# Reshaping a minibinder against a recombinase catalytic domain

Target sequence: MNMTNLTVAFYIRGETPRTINKQYLTLQQFCYDYQVAHEDVIILKDIVKSDAPRPSLEPVLSGSTKIDVLVVQSYHILHIDHDQFQKISEQLSKHDVSLLILNEQKTGEAI

Starting binder sequence: SSEEERERNRARLREIIGEVLRGMVRELLVERGLVPEESAERVAREFVEEFLRNAKPGEVIDNELLLREAEEFLKARQ

Folding the sequences together gives this model.
Amino acid sequence: MNMTNLTVAFYIRGETPRTINKQYLTLQQFCYDYQVAHEDVIILKDIVKSDAPRPSLEPVLSGSTKIDVLVVQSYHILHIDHDQFQKISEQLSKHDVSLLILNEQKTGEAI
Amino acid sequence: SSEEERERNRARLREIIGEVLRGMVRELLVERGLVPEESAERVAREFVEEFLRNAKPGEVIDNELLLREAEEFLKARQ
């Protein structure tokens, strides 16, 4: 893998703007701590239920938007259902997109 | 130049992913008792450097993968 040209996108999903804002603020604090400009980080955001279409994620899943690493804070951000999560991960893999699962919200583990 | 700045930012993002992975691996190493706590940060750094060097596109990188690969890394250094 060529690691000198790494395009990273962070994916945020939740059913309410409040849930989204918590993830977004955590990610912005992360970028601030590492001195990365927000405009240089791709943030994909969907305010949808887990079983609904993901208009911001879909271009990555279809290969229309090329990224190298998709970052999520937990498995359930992608999908609460294991079989559907596997389908999403296979779509990402088909397009050579690595998926990084941070697990930063493990205290409840029920996101 | 904005092209040069974008290239530096991509290199910075790789470093950030590396630092994130080091934190995750350090916690795994301590949590599972795989190395003494005082060695965990150094071992995590060494492992992540090799992990990223050998990373395959399209993998799911989670605690399960990192733990499996870290255990193999430690066995190789016995």

The target came from a Paenibacillus protein containing a resolvase/invertase-type recombinase catalytic domain. The 78-residue binder laid its first helix across target Val8, Phe30, Tyr34 and Val36, while a binder loop paired with the target strand spanning Ser98 to Ile101. Every structure and binding outcome here came from computation, not measurement.

Each design added mutations to the baseline, the best binder up to that point.

## The edges of the site

The first design made A55F, replacing a loop alanine that grazed target Met1. It was predicted to be a worse binder. Phe55 settled against target Leu6 and Ser98, but binder Met24 lost target Leu100 and Leu102, suggesting that accommodating the ring cost packing elsewhere.

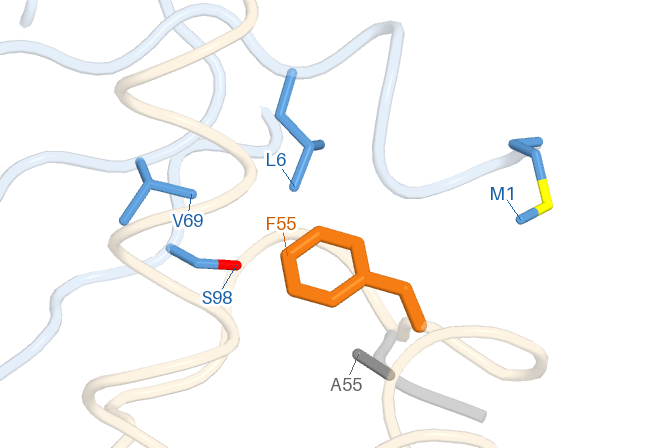
A55F, with the old side chain gray, the new one orange, and target Met1, Leu6, Val69 and Ser98 blue. Dashes in these pictures mark polar contacts in a single prediction; only those that persist from model to model count as bonds in the text.

M24I and L52F changed Met24, which lay against target Leu100 and Leu102, and second-helix Leu52, which met target Met3. Predicted recognition of the target was poorer. Both replacements made only glancing contact, so either may have fitted less well.

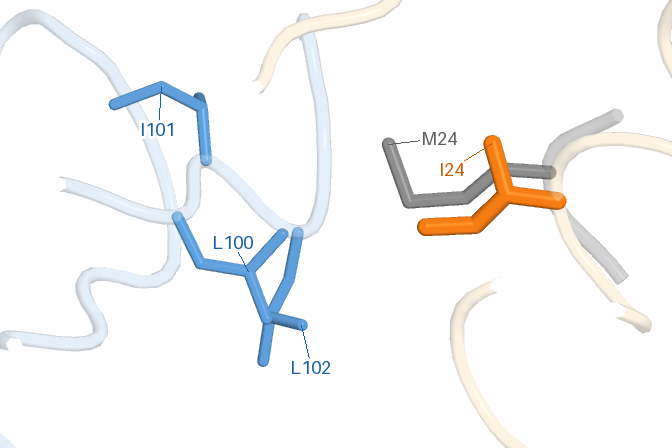
M24I beside target Leu100, Ile101 and Leu102.

L52M altered the same leucine, alongside V60N at a loop valine resting on target Leu99. The pair greatly weakened the modelled interaction. No reliable bound arrangement emerged, leaving no contacts to interpret, though polar asparagine plausibly suited that hydrophobic neighbor poorly.

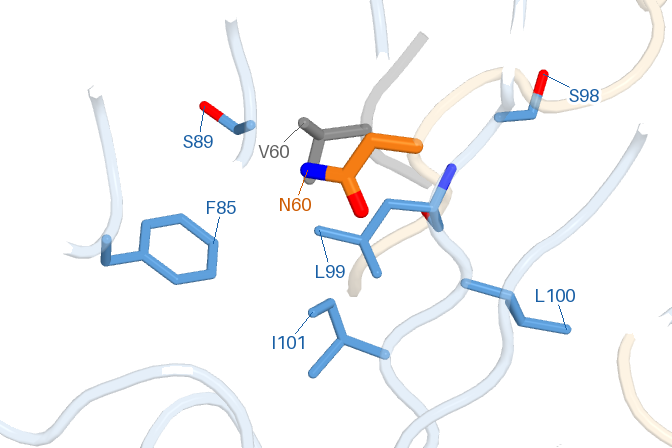
V60N laid onto the earlier pose, near target Phe85, Leu99 and Ile101.

## The first helix and the pairing loop

E7S, R10Q and I16V came together in the first helix. Glu7 had no lasting target contact, Arg10 skimmed target Asn5 to Thr7, and Ile16 pressed against target Phe30, Tyr34 and Val36. Per the model, binding moved upward, and this became the baseline. Val16 kept both aromatic partners, and binder Leu13 gained target Val8. The smaller valine may have let the helix settle closer, but its contribution was not isolated.

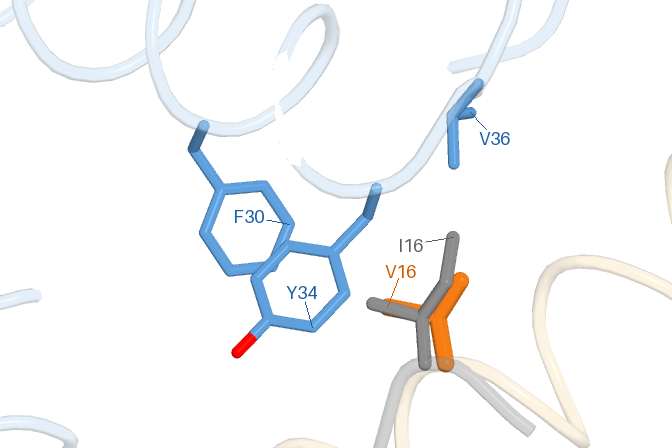
I16V facing target Phe30, Tyr34 and Val36.

Next came R12Q, I61L and N63K. Arg12 hydrogen-bonded to the backbone of target Tyr34, and Asn63 brushed target Glu104. Ile61 paired its backbone with target Leu99 and Ile101 and leaned on Leu100. The variant showed sharply reduced predicted binding. Yet Leu61 kept the pairing, and Gln12 and Lys63 added hydrogen bonds. Binder Val20 lost target Tyr34, but the contacts did not explain so large a drop.

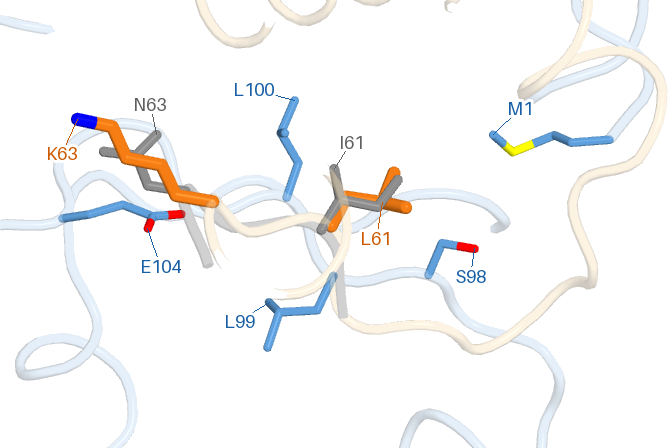
I61L and N63K with target Leu99, Leu100 and Glu104.

Q10T replaced a glutamine in light contact with target Asn5 and Leu6. The prediction was a worse binder. Thr10 sat more firmly against Asn5, so contacts offered no explanation; threonine's lower helix propensity might have mattered.

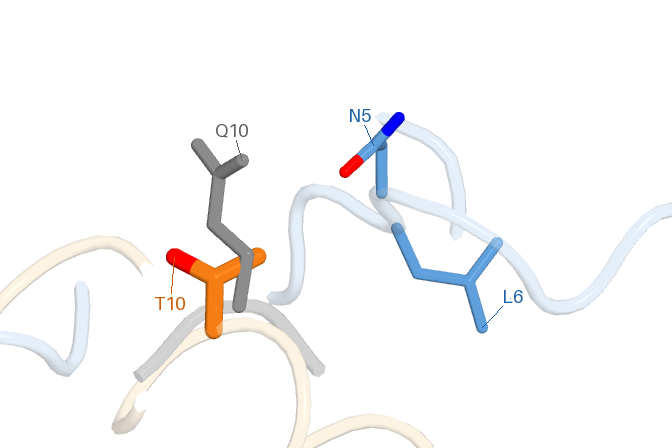
Q10T beside target Asn5 and Leu6.

V16F, D62F and N63H changed the valine on target Phe30 and Tyr34, the aspartate that hydrogen-bonded to target Tyr75 and touched Ile101, and the asparagine near target Glu104. Modelled recognition was far poorer. The binder shifted, Phe16 reached toward target Met1 and Met3, and hydrogen bonds to target Tyr75, Asp40 and Met3 disappeared. The bulky ring at 16 may have displaced the helix, although the other mutations could have contributed.

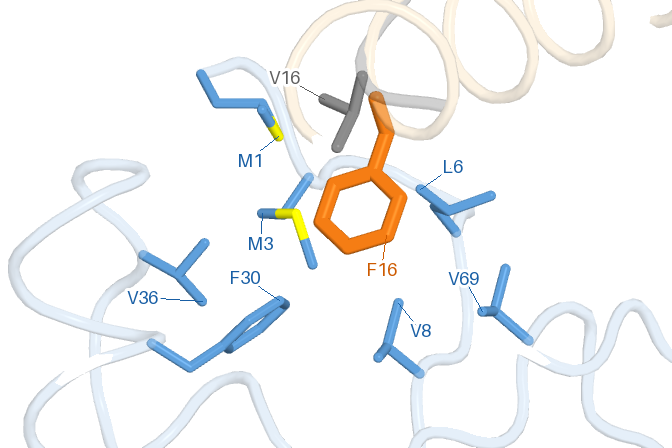
V16F with the old binder laid onto the new pose, among target Met1, Met3, Val8 and Phe30.

R12E and I61A replaced the arginine bonded to target Tyr34 and the isoleucine covering target Leu100. Together they severely weakened the predicted interaction, and the binder could not be placed with confidence. Alanine probably removed support for the strand pairing, while glutamate may have been repelled by target Asp40.

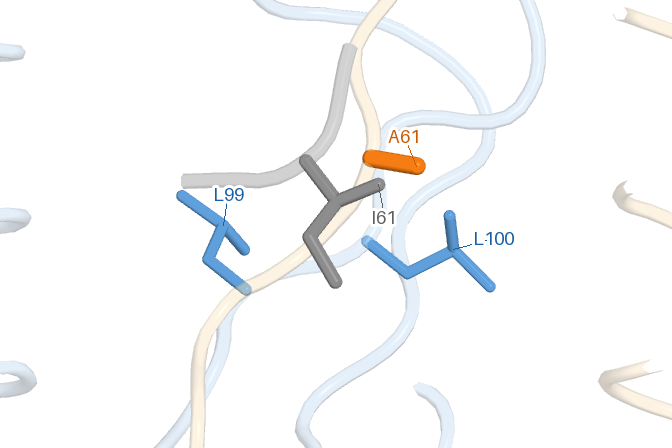
I61A laid onto the earlier pose beside target Leu99 and Leu100.

## Around the target's Asp40 and Leu102

N9S and M24K changed Asn9, hydrogen-bonded to target Asp40, and Met24, which in this baseline rested on target Leu102. Computed binding rose, and both mutations were carried forward. Ser9 preserved the Asp40 bond, Lys24 bonded to the backbone of target Ile101 and Leu102, and binder Asn63 gained a backbone hydrogen bond to target Glu104. Lysine's long reach and terminal amine plausibly suited exposed carbonyls there, though serine may also have helped.

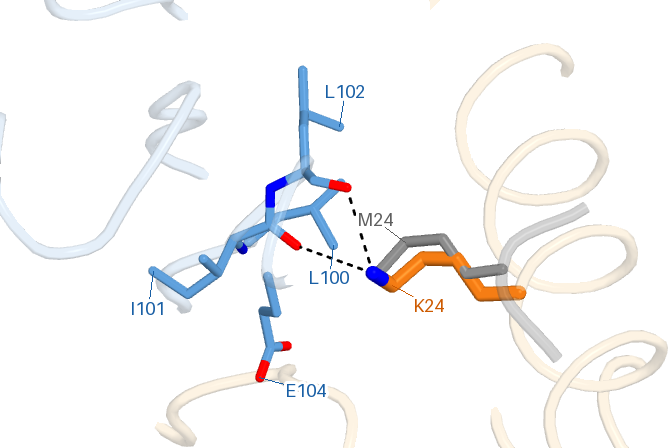
M24K with target Leu100, Ile101, Leu102 and Glu104.

E27F replaced a first-helix glutamate with no stable partner, and V60A shortened the valine on target Leu99. The variant showed reduced binding in the model. Phe27 merely grazed target Glu109. Ala60 still met Leu99, but binder Ser9 lost its bond to target Asp40, and binder Asp62 its packing against target Tyr75, suggesting a looser fit.

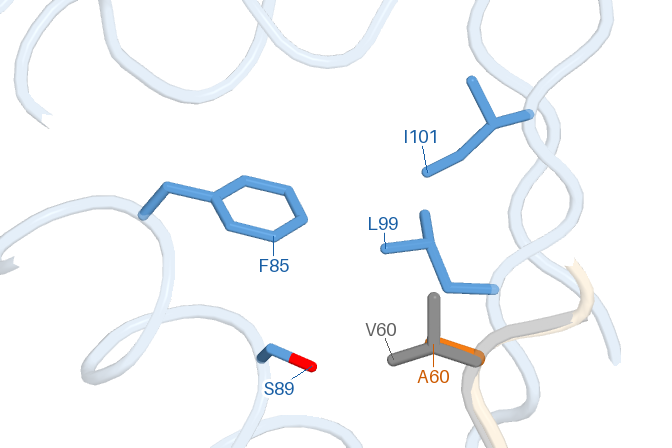
V60A near target Phe85, Ser89, Leu99 and Ile101.

E5R, L21Q and K24T altered a glutamate near the like-charged target Asp40, a leucine just reaching target Leu100, and the backbone-bonding lysine. This was predicted to be a much worse binder. Arg5 formed a salt bridge with Asp40 and Gln21 remained marginal, while Thr24 lost steady contact. The new charge pair apparently could not offset the accompanying changes.

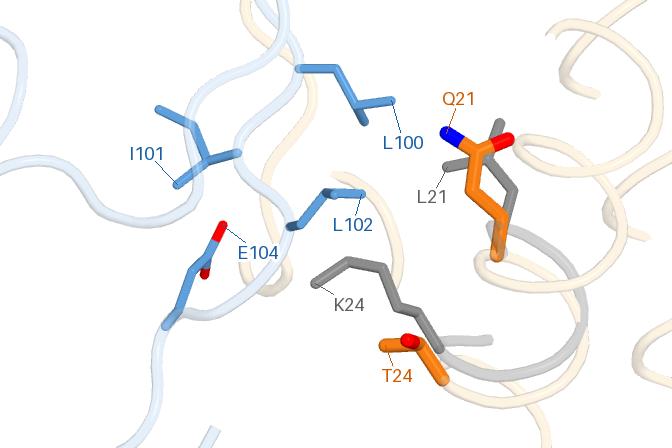
K24T and L21Q beside target Leu100, Ile101 and Leu102.

## The target's N-terminal segment and strand edge

R14H and N54S changed Arg14, which hydrogen-bonded to the backbone of target Met3 and Leu6, and Asn54, which skimmed target Met1. Predicted recognition was poorer. His14 kept the Met3 bond but lost the one to Leu6, perhaps through shorter reach, and Ser54 had no lasting contact.

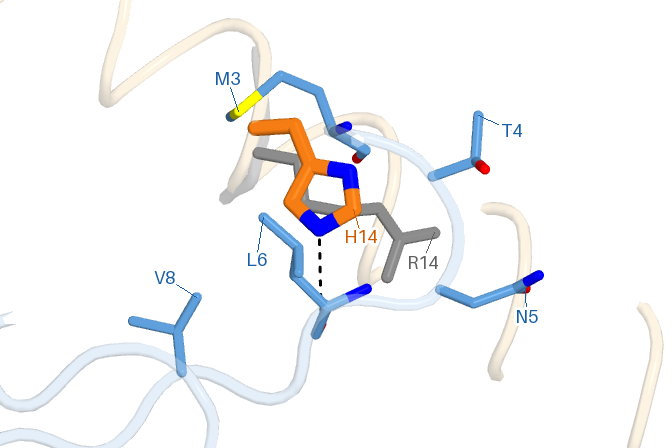
R14H alongside target Met3, Thr4, Asn5 and Leu6.

G58S and N63H involved residues that hydrogen-bonded through their backbones, Gly58 to target Ser93 and Ser98, and Asn63 to target Glu104. The pair greatly weakened the computed interaction. Ser58 bonded to Ser93 but lost Ser98, His63 kept its backbone bond, and binder Asp62 lost its packing. A side chain at 58 may have distorted the loop, though histidine could share the blame.

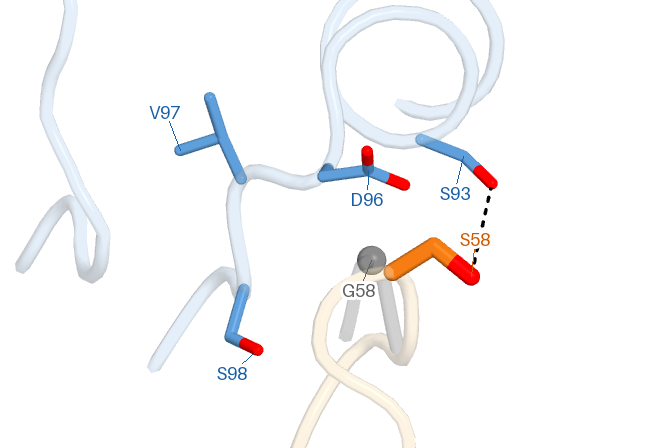
G58S among target Ser93, Asp96, Val97 and Ser98.

E19R, N54H and D62S replaced the glutamate on target Tyr34, the asparagine near target Met1 and the aspartate on target Tyr75 and Ile101. Per the model, binding moved downward. Arg19 added a hydrogen bond to the Tyr34 backbone, but His54 found no steady partner, Ser62 scarcely reached Tyr75, and binder Ile61 lost its backbone bond to target Ile101. Asp62 may therefore have been steadying the end of the pairing.

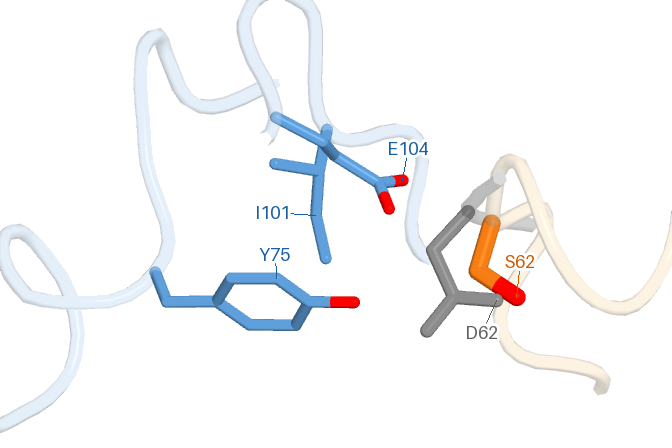
D62S beside target Tyr75, Ile101 and Glu104.

## The helix beside the target's first strand

L13M changed a leucine nestled against target Val8, Phe10 and Val36. The variant showed improved predicted binding and became the baseline. Met13 kept Val8 and Phe10 and exchanged Val36 for target Asp40. Binder Ser7 gained hydrogen bonds to target Asn5, and binder Gln10 a backbone bond to target Leu6. Flexible, unbranched methionine probably let this end of the helix seat better.

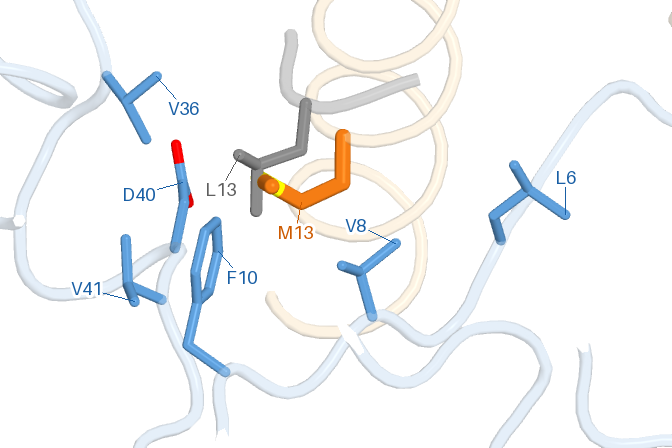
L13M among target Val8, Phe10, Val36 and Asp40.

Q10E put a charge on the glutamine that now touched target Asn5 and hydrogen-bonded to target Leu6 and Thr7. The change was predicted to be about neutral and was not kept. Glu10 made the same contacts, suggesting that shape mattered more than charge here.

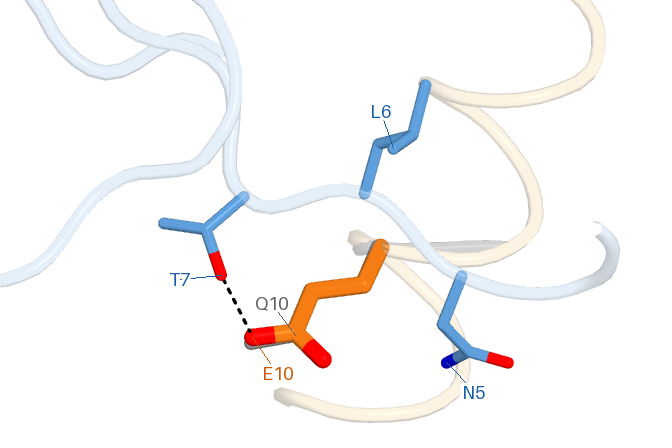
Q10E beside target Asn5, Leu6 and Thr7.

## The whole interface

The best design carried E7S, N9S, R10Q, L13M, I16V and M24K. Its interface was confidently modelled, and its predicted binding was far better than that of the starting binder.

Final sequence: SSEEERSRSQARMREVIGEVLRGKVRELLVERGLVPEESAERVAREFVEEFLRNAKPGEVIDNELLLREAEEFLKARQ

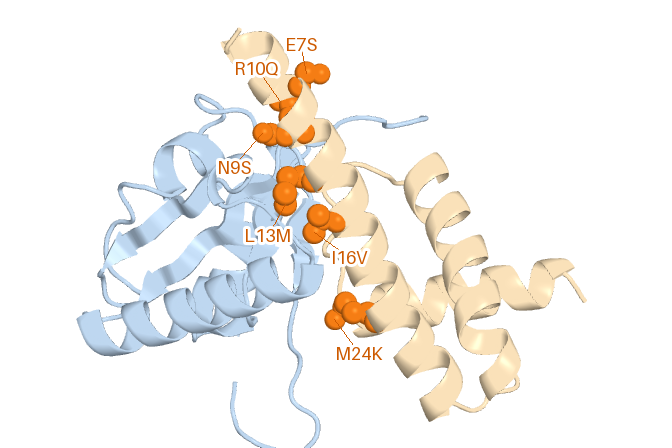
The final complex, with the target pale blue, the binder pale orange and side chains that differ from the start as orange spheres.

The predictions favored a binder helix with moderately sized hydrophobic residues: flexible Met13 and compact Val16, beside the untested Ile17 and Val20, over target Val8, Phe10, Phe30 and Tyr34. Around that patch, they favored long hydrogen-bond donors reaching the target backbone, as binder Arg12, Arg14 and Lys24 did, with a small polar residue at 9 and glutamine or glutamate at 10.

Along the target strand, they favored keeping binder Gly58, branched hydrophobic Val60 and Ile61, and polar Asp62 and Asn63. They disfavored phenylalanine at 55 and threonine at 10. Designs with a ring at 16, or shorter side chains at 14, 24 or 60 to 62, also fared worse, although those warnings rested on combined mutations.